The target was the YdhG-like domain-containing protein, from bacteria; the sequence shown may be only one domain of it.

Target sequence: MEAVKNVDAYIKKFPADIQERLRAIRTIIKNTAPDAKEMISYGMPAYKLNGKPLVYFAGYKNHIGFYATPNGHAAFQKELSAYKQGKGSVQFPLTEPLPSDLIKKIVVFRINDVTNK

Starting design, a 70-residue minibinder: ELFDLFEVDPGSSEAQAQELIFNILRDEGEDNGISARRVARALREAFREYPGADIETIVEEARRILRENQ

Predicted starting complex, target first:
């Protein structure tokens, strides 16, 4: 019941307000990393560049989860300090707008990280 | 810290995958009132029961454990 084949189907499972946020973060990622391959991994939207993991996101009841690897999150620790975090995760609460510029900067960093390794 | 629960090299691809799946399951558990400690325990149990299994299998087993203990 929770298995989905693509990001479009994933997003459609959510209430409308969460769908809007999921489409927004998807658009930021796709515009920033146009060469990344979009797929489903671990039951959630995932992006790979040159065969390597780039970023992931997911919808939850009260936040959007964004996963850019420990390297990606550590590089932006100060900017992310206002959000609830793990070592490779951050929560963007649904009560606030997505930090679009910050998300873009993290994705740019991850592109460089993947490309130069 | 939770990273140390999996006994892998920090910075390896294995460590990054394990950190990712913990973060995913913690976020999922939060929606269902499941503590981070219970998530870590479920992951340890899944790894113990299926040594050498790929990460996707471990995630699904941990999800199964957490659902059954609801």
């Amino acid at each position: 019941m929770e298995a989905v084949k693509n990001v479009d189907a994933y997003i459609k499972k959510f209430p409308a307000d969460i769908q809007e946020r999921l489409r927004a973060i998807r658009t930021i990622i796709k515009n920033t990393a146009p060469d990344a391959k979009e797929m489903i991994s671990y039951g959630m939207p995932a992006y790979k560049l040159n065969g390597k993991p780039l970023v992931y996101f997911a919808g939850y009841k009260n936040h959007i989860g964004f996963y850019a690897t420990p390297n990606g999150h550590a590089a932006f620790q100060k900017e992310l300090s206002a959000y609830k975090q793990g070592k490779g995760s951050v929560q963007f609460p649904l009560t606030e707008p997505l930090p679009s510029d910050l998300i873009k900067k993290i994705v740019v960093f991850r592109i460089n990280d993947v490309t130069n390794k | 810290e939770l990273f140390d629960l999996f006994e892998v090299d920090p910075g390896s691809s294995e460590a990054q995958a394990q950190e990712l799946i913990f973060n995913i399951l913690r976020d999922e558990g939060e929606d269902n009132g499941i503590s981070a400690r219970r998530v870590a325990r479920a992951l340890r149990e899944a790894f113990r029961e299926y040594p050498g299994a790929d990460i996707e299998t471990i995630v699904e087993e941990a999800r199964r454990i957490l659902r059954e203990n609801q």

Every effect on binding described below, like every structure, came from a structure prediction model and not from a laboratory test.

### Design 1: E28K

The first mutation replaced the glutamate at position 28 of the binder, in its first helix, with lysine. The running best at this point was the starting design. The predicted binding call for E28K against the target was a large loss. In the running best, E28 only grazed the target's Y60, and the model could not place the new lysine reliably. The mutation reversed the side chain's charge, but so slight a contact did not explain a drop of this size. The starting design stayed the running best.

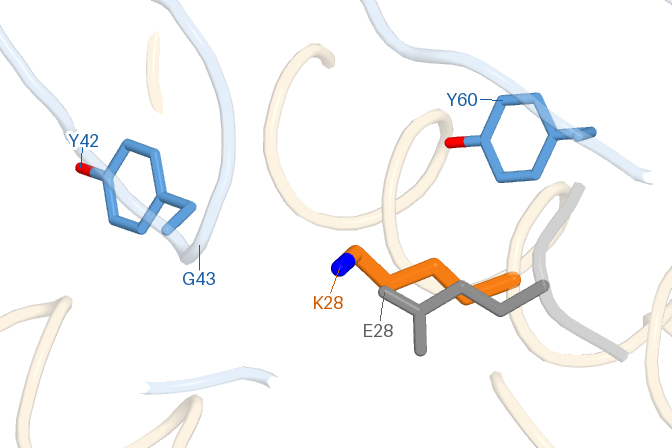
Close-up of E28K, with the old side chain gray, the new one orange and the target's Y42, G43 and Y60 blue. In every panel, a dashed line is a polar contact in that particular model; the text counts only contacts that most of the models share.

### Design 2: N23Q and E56V

This design paired N23Q, in the binder's first helix, with E56V, in its third. The double variant was predicted to engage the target about as strongly as the running best did. N23 had packed against the target's Y67 and S89; Q23 lay against G86, G88 and S89 and formed a hydrogen bond with S89. E56 had packed on the target's Y42, and its side chain had hydrogen-bonded to that residue's backbone; V56 kept no lasting contact. Glutamine retains asparagine's amide group, which may have helped it stay compatible with this polar stretch, but the pair was tested together and neither effect could be separated. The running best was unchanged.

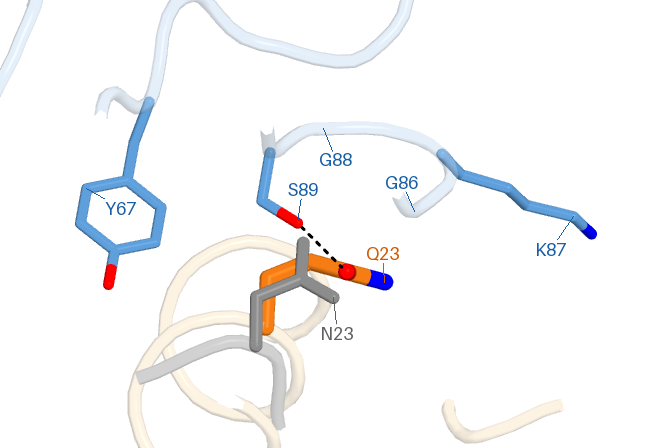
Close-up of N23Q beside the target's Y67, G86, K87, G88 and S89.

### Design 3: I24Y

Next, the isoleucine at position 24, in helix 1, became tyrosine. I24Y and its predicted consequence for complex formation with the target: a large loss. I24 had packed against three target residues, Y42, M44 and Y67. The model found no dependable position for Y24. Tyrosine is much bulkier than isoleucine and carries a polar hydroxyl, so it probably suited this nonpolar contact poorly. The mutation was not carried forward.

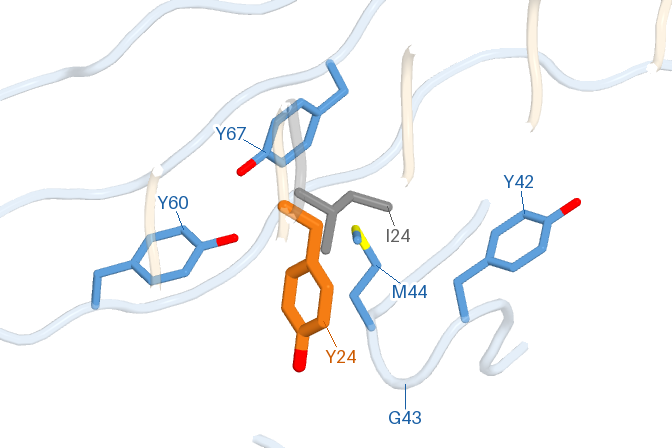
Close-up of I24Y, with the target's Y42, G43, M44, Y60 and Y67.

### Design 4: L20Y

L20 sits one helical turn before I24, and here it too was changed to tyrosine. The predicted binding call for L20Y against the target was a large loss. The leucine had packed on the target's Y42, Y56 and Y67, filling a space among three aromatic residues. Its replacement had no reliable placement. As at position 24, the likely difficulty was a larger, partly polar side chain where a compact nonpolar one had been. The starting design remained the running best.

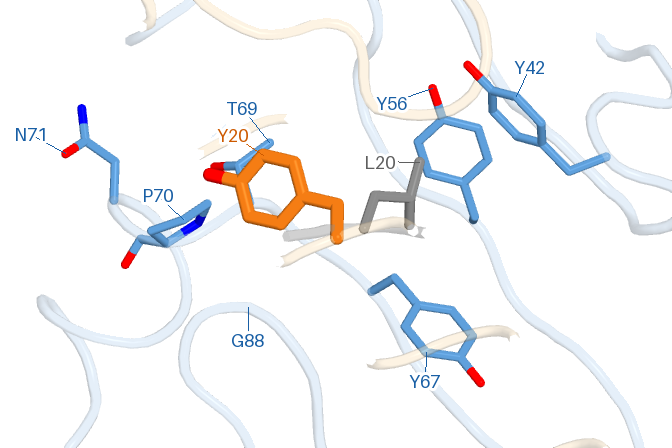
Close-up of L20Y, with the variant laid onto the earlier design's pose, near the target's Y42, Y56, Y67, T69, P70, N71 and G88.

### Design 5: V59H

This mutation moved to helix 3, exchanging the valine at position 59 for histidine. The V59H variant of the binder was predicted to engage the target more strongly than the running best did, by a plain margin. V59 had only skimmed the target's Y42, whereas H59 packed against it. There was a cost: the side chains of E56 and R63 both lost their hydrogen bonds to the backbone of Y42. Histidine's aromatic ring probably made a better partner for the tyrosine than valine had, and the gain came despite those lost bonds. V59H was carried forward in the new running best.

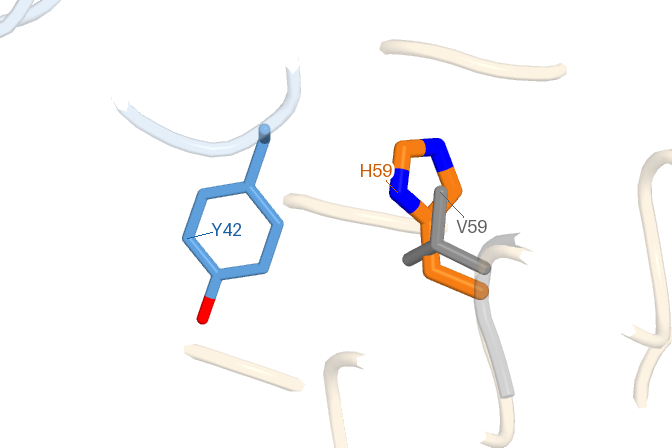
Close-up of V59H beside the target's Y42.

### Design 6: E19P and D31L

Two helix 1 positions changed at once: E19 to proline and D31 to leucine. E19P with D31L and their predicted consequence for complex formation with the target: a large loss. E19 had packed on the target's P70 and K87. D31 had packed on Y60 and K61, with its side chain hydrogen-bonded to the backbone of K61. Neither replacement was placed with confidence. Proline often disturbs a helix, and leucine cannot replace aspartate's charge or hydrogen bonding, so either could have contributed; this design alone could not divide the blame. The running best stayed as it was.

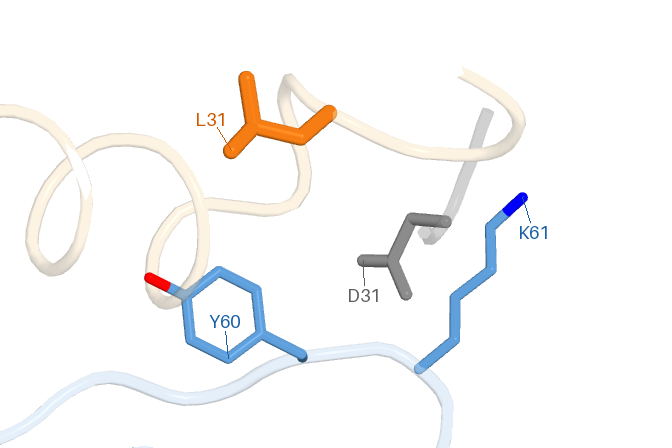
Close-up of D31L, with the variant laid onto the earlier design's pose, near the target's Y60 and K61.

### Design 7: D31V

Here position 31 was changed alone, from aspartate to valine. The predicted binding call for D31V against the target was a large loss. The same contacts were at stake: packing on the target's Y60 and K61, and the side-chain hydrogen bond to the backbone of K61. V31 had no trustworthy position in the model. Valine is nonpolar and uncharged, so it could neither form that bond nor offer a negative charge near the lysine. A nonpolar residue at 31 was therefore enough by itself for a large predicted loss, though the share due to E19P in the previous design remained unknown. The mutation was dropped.

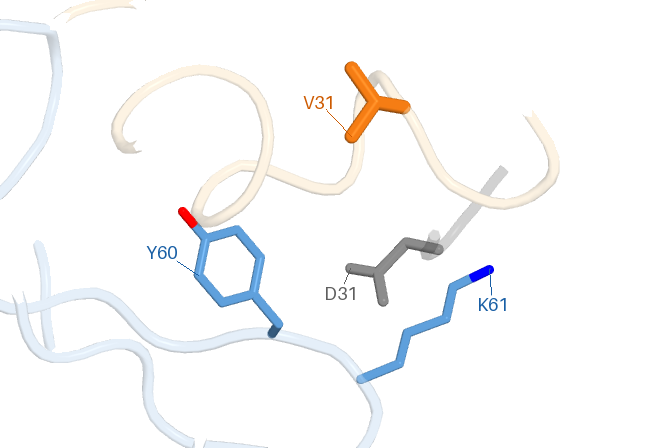
Close-up of D31V, with the variant laid onto the earlier design's pose, near the target's Y60 and K61.

### Design 8: I55M

In helix 3, the isoleucine at position 55 was replaced by methionine. The I55M variant of the binder was predicted to engage the target more strongly than the running best did, again by a plain margin. Both side chains packed on the target's Y42, so the contacts themselves did not account for the improvement. Methionine is also nonpolar but is longer and more flexible, which may have let it settle better against the tyrosine. I55M joined V59H in the running best.

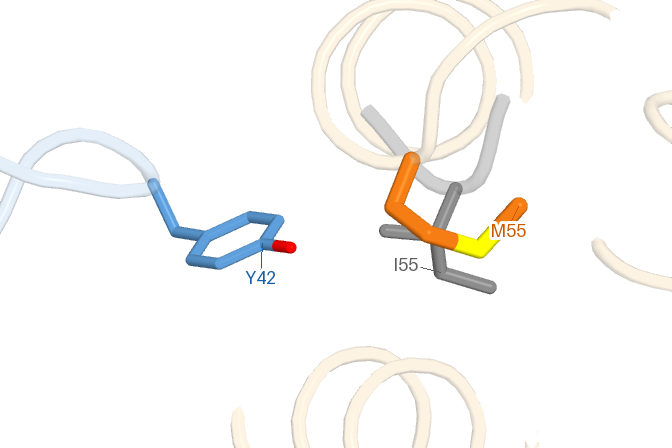
Close-up of I55M beside the target's Y42.

### Design 9: R26M

The arginine at position 26, in helix 1, became methionine. R26M and its predicted consequence for complex formation with the target: a large loss. R26 had formed a hydrogen bond with the target's S89, while M26 made no lasting contact. Elsewhere, D31 lost its side-chain hydrogen bond to the backbone of K61. Methionine has neither arginine's charge nor its hydrogen-bonding capacity, which probably left S89 without a partner. The arginine was kept.

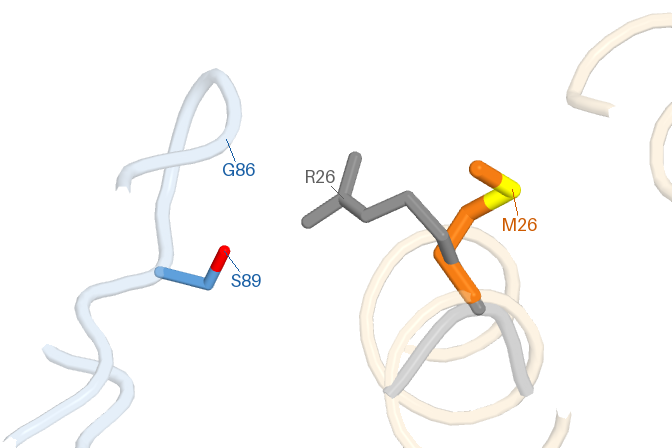
Close-up of R26M, with the target's G86 and S89.

### Design 10: E60P

This mutation placed a proline at position 60, within helix 3. The predicted binding call for E60P against the target was a large loss. Neither E60 nor P60 held a steady contact with the target, so any effect had to be indirect. E28 now packed on the target's Y60, but I24 lost its packing on Y42. Proline fits poorly inside most helices, and it may have disturbed the helix that presents M55 and H59. The running best did not change.

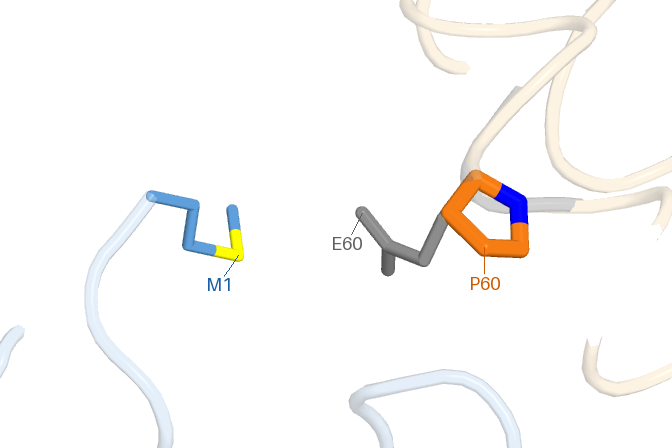
Close-up of E60P, with the target's M1.

### Design 11: D31N

Position 31 was changed again, this time to asparagine, which is close to aspartate in size but carries no charge. The D31N variant of the binder was predicted to engage the target far less strongly than the running best did. In the running best, D31 packed on the target's K61 and shared two hydrogen bonds with it: one from the binder's own backbone, and one from the aspartate side chain to the backbone of K61. N31 still packed on K61 but hydrogen-bonded with N62 instead, while E28 gained packing on Y60. Keeping the size and polarity was not enough, which suggests that the negative charge near the lysine mattered. Aspartate stayed.

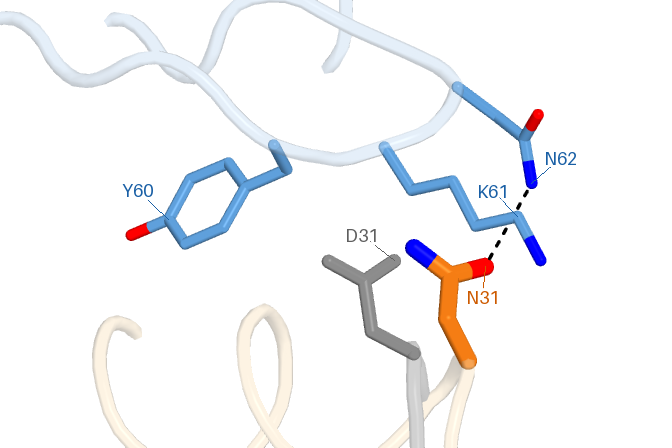
Close-up of D31N, with the target's Y60, K61 and N62.

### Design 12: E56V

E56V, tried earlier alongside N23Q, was now tested alone on a running best that carried V59H and I55M. E56V and its predicted consequence for complex formation with the target: a large loss. Both the glutamate and the valine packed on the target's Y42, so the contacts gave no clear reason. The earlier pair had left predicted binding about level, so the effect of this mutation seemed to depend on the residues around it. The glutamate was retained.

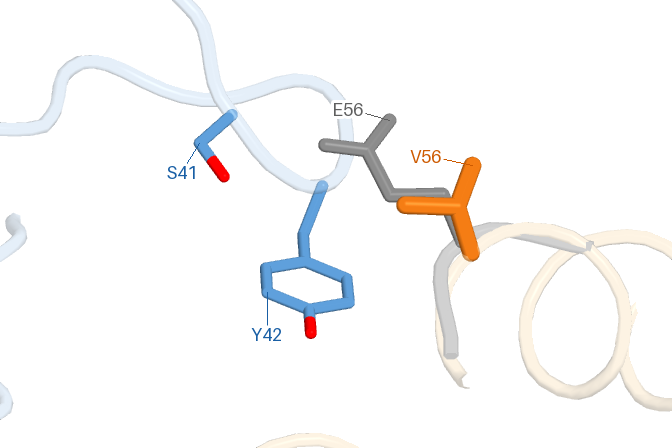
Close-up of E56V, with the target's S41 and Y42.

### Design 13: P10A and Q16D

This design combined P10A, in a loop of the binder, with Q16D, near the start of helix 1. The predicted binding call for P10A with Q16D against the target was a plain gain. Position 10 had no steady contact with the target before or after. Q16 had merely brushed T69 and P70, whereas D16 packed on P70. That new contact may have helped, but the mutations were never separated, so neither could be given the credit. Both entered the running best.

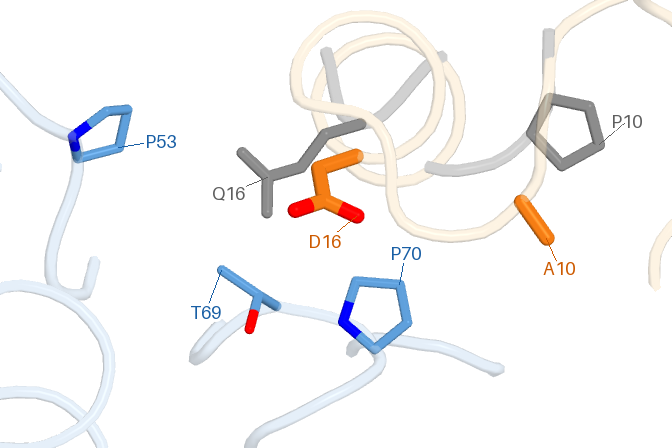
Close-up of Q16D and P10A, with the target's P53, T69 and P70.

### Design 14: F3E and N23L

Here F3E, in a loop, was combined with N23L, in helix 1. The double variant was predicted to engage the target less strongly than the running best did, a plain loss. F3 had made no steady contact, and E3 came only marginally close to the target's K87. N23 had packed on Y67 and S89; L23 packed on G86, G88 and S89 instead. D27 also lost its packing on H63. Leucine lacks asparagine's hydrogen-bonding amide, a plausible weakness here, but the pair left the source of the loss open. Neither mutation was kept.

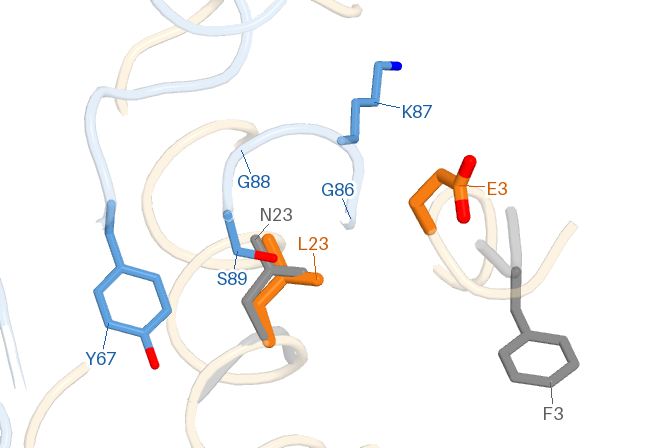
Close-up of N23L and F3E, with the target's Y67, G86, K87, G88 and S89.

### Design 15: N23L

N23L was then tested without the change at position 3. N23L and its predicted consequence for complex formation with the target: a plain loss. The contact again shifted from the target's Y67 and S89 to G86, G88 and S89. Leucine at 23 was thus enough to lower the prediction by itself. More contacts did not mean better ones: a nonpolar side chain probably suited this polar loop less well than an amide. Asparagine stayed in the running best.

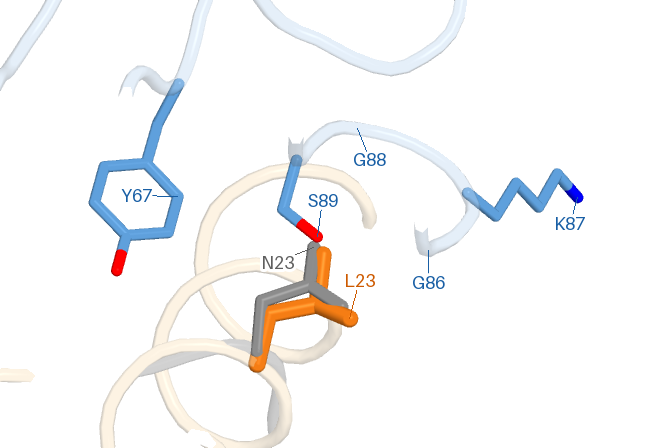
Close-up of N23L, with the target's Y67, G86, K87, G88 and S89.

### Design 16: D27L

The aspartate at position 27, near the middle of the helix 1 interface, was changed to leucine. The predicted binding call for D27L against the target was a large loss. D27 had packed on the target's Y60 and H63 and hydrogen-bonded with Y67 and Q91. The model gave L27 no dependable placement. Leucine cannot make those hydrogen bonds, which probably left polar groups on the target unsatisfied. The running best kept D27.

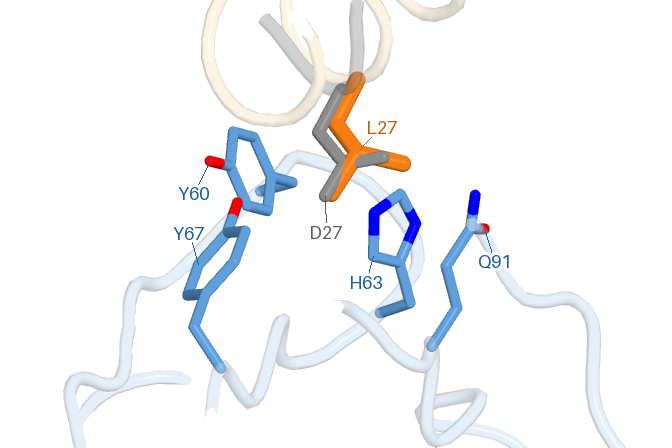
Close-up of D27L, with the target's Y60, H63, Y67 and Q91.

### Design 17: V8A

This mutation trimmed the valine at position 8, in a binder loop, to alanine. The V8A variant of the binder was predicted to engage the target about as strongly as the running best did. Neither side chain had a steady contact with the target. A small change between nonpolar residues away from the interface would be expected to matter little. V8A was not carried forward.

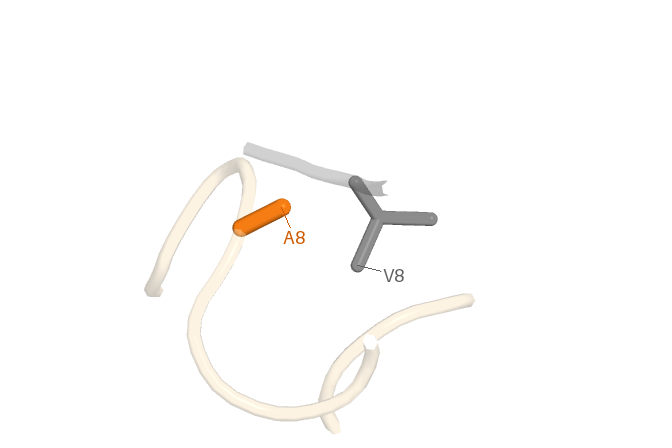
Close-up of V8A, with no target residue close enough to be drawn.

### Design 18: E7T and E28K

E28K returned, now paired with E7T in a loop and built on a running best with four accepted mutations. E7T with E28K and their predicted consequence for complex formation with the target: about no change. Position 7 made no steady contact in either form. E28 had barely met the target's Y60, while K28 packed on it. Lysine at 28 had come with a large predicted loss in the starting design, so its effect appeared to depend on context, although E7T could also have offset a cost. The running best stood.

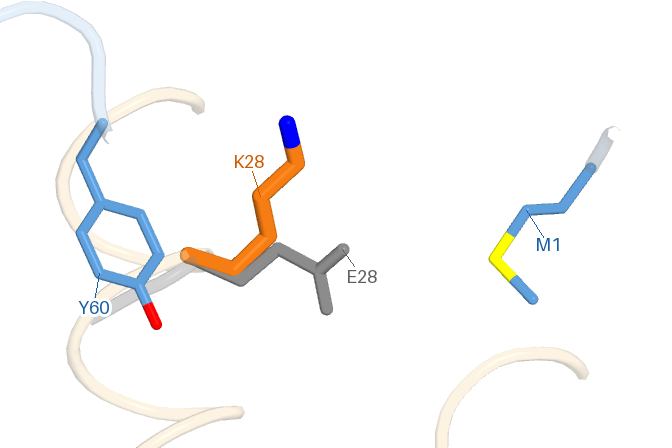
Close-up of E28K, with the target's M1 and Y60.

### Design 19: I24P

Position 24 was revisited, with proline replacing isoleucine inside helix 1. The predicted binding call for I24P against the target was a large loss. P24 kept packing on the target's M44 and Y67 but lost Y42, and its backbone gained a hydrogen bond to Y60. Nearby, L20 lost its packing on M44 and Y67. Proline is poorly suited to the middle of a helix, and a disturbance there could explain why a neighboring residue lost contacts too. Isoleucine was kept.

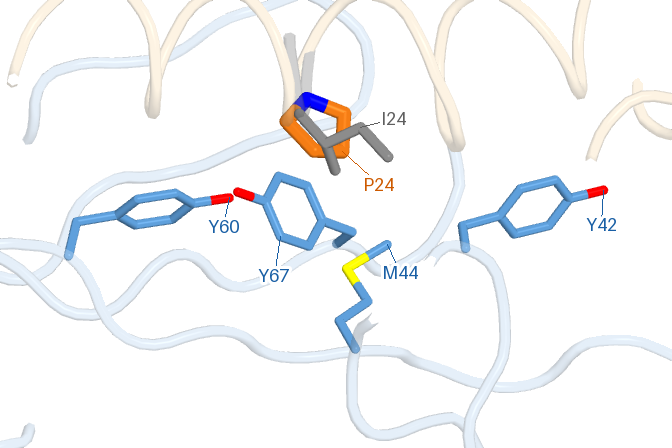
Close-up of I24P, with the target's Y42, M44, Y60 and Y67.

### The overall best

The overall best was the design from P10A and Q16D, which also carried V59H and I55M. It was predicted to bind far better than the starting design.

Final design: ELFDLFEVDAGSSEADAQELIFNILRDEGEDNGISARRVARALREAFREYPGADMETIHEEARRILRENQ

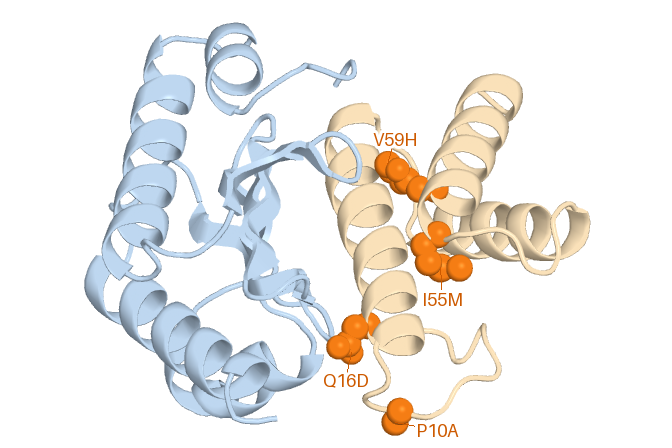
The whole final complex, with the target pale blue, the binder pale orange and the side chains that differ from the start shown as orange spheres.

### What this target wants from a binder

The predictions favor a first helix that alternates nonpolar and polar contacts. At positions 20 and 24, they favor compact aliphatic side chains against the target's Y42, M44, Y56 and Y67. Tyrosine fared badly at both positions, and proline did at 24.

The polar positions were just as demanding. Aspartate at 27 met Y60, H63, Y67 and Q91, and leucine was a poor substitute. Aspartate at 31 served Y60 and K61; valine and even asparagine brought large predicted losses, which points to the value of its charge. Arginine at 26 was favored over methionine beside S89. At 23, an amide looked preferable to leucine, though glutamine was tried only together with E56V. E30, with its salt bridge to K84 and hydrogen bond to Q91, looks worth preserving but was never tested.

On the third helix, the predictions favor side chains that pack well on Y42: methionine at 55 and histidine at 59. Glutamate at 56 is the safer choice in that setting, where it also hydrogen-bonds with S41 in the final model, although its replacement was tolerated in the earlier pair. Proline at 60 is best avoided, even though that position does not touch the target.

Some lessons remain open. Aspartate at 16 may help through P70, but it arrived with P10A. Proline at 19 was tried only alongside a damaging kind of change at 31, and lysine at 28 gave different results in different settings. Overall, the predictions favor keeping the charged and polar partners of helix 1 and improving the fit around Y42, rather than adding nonpolar bulk wherever there is room.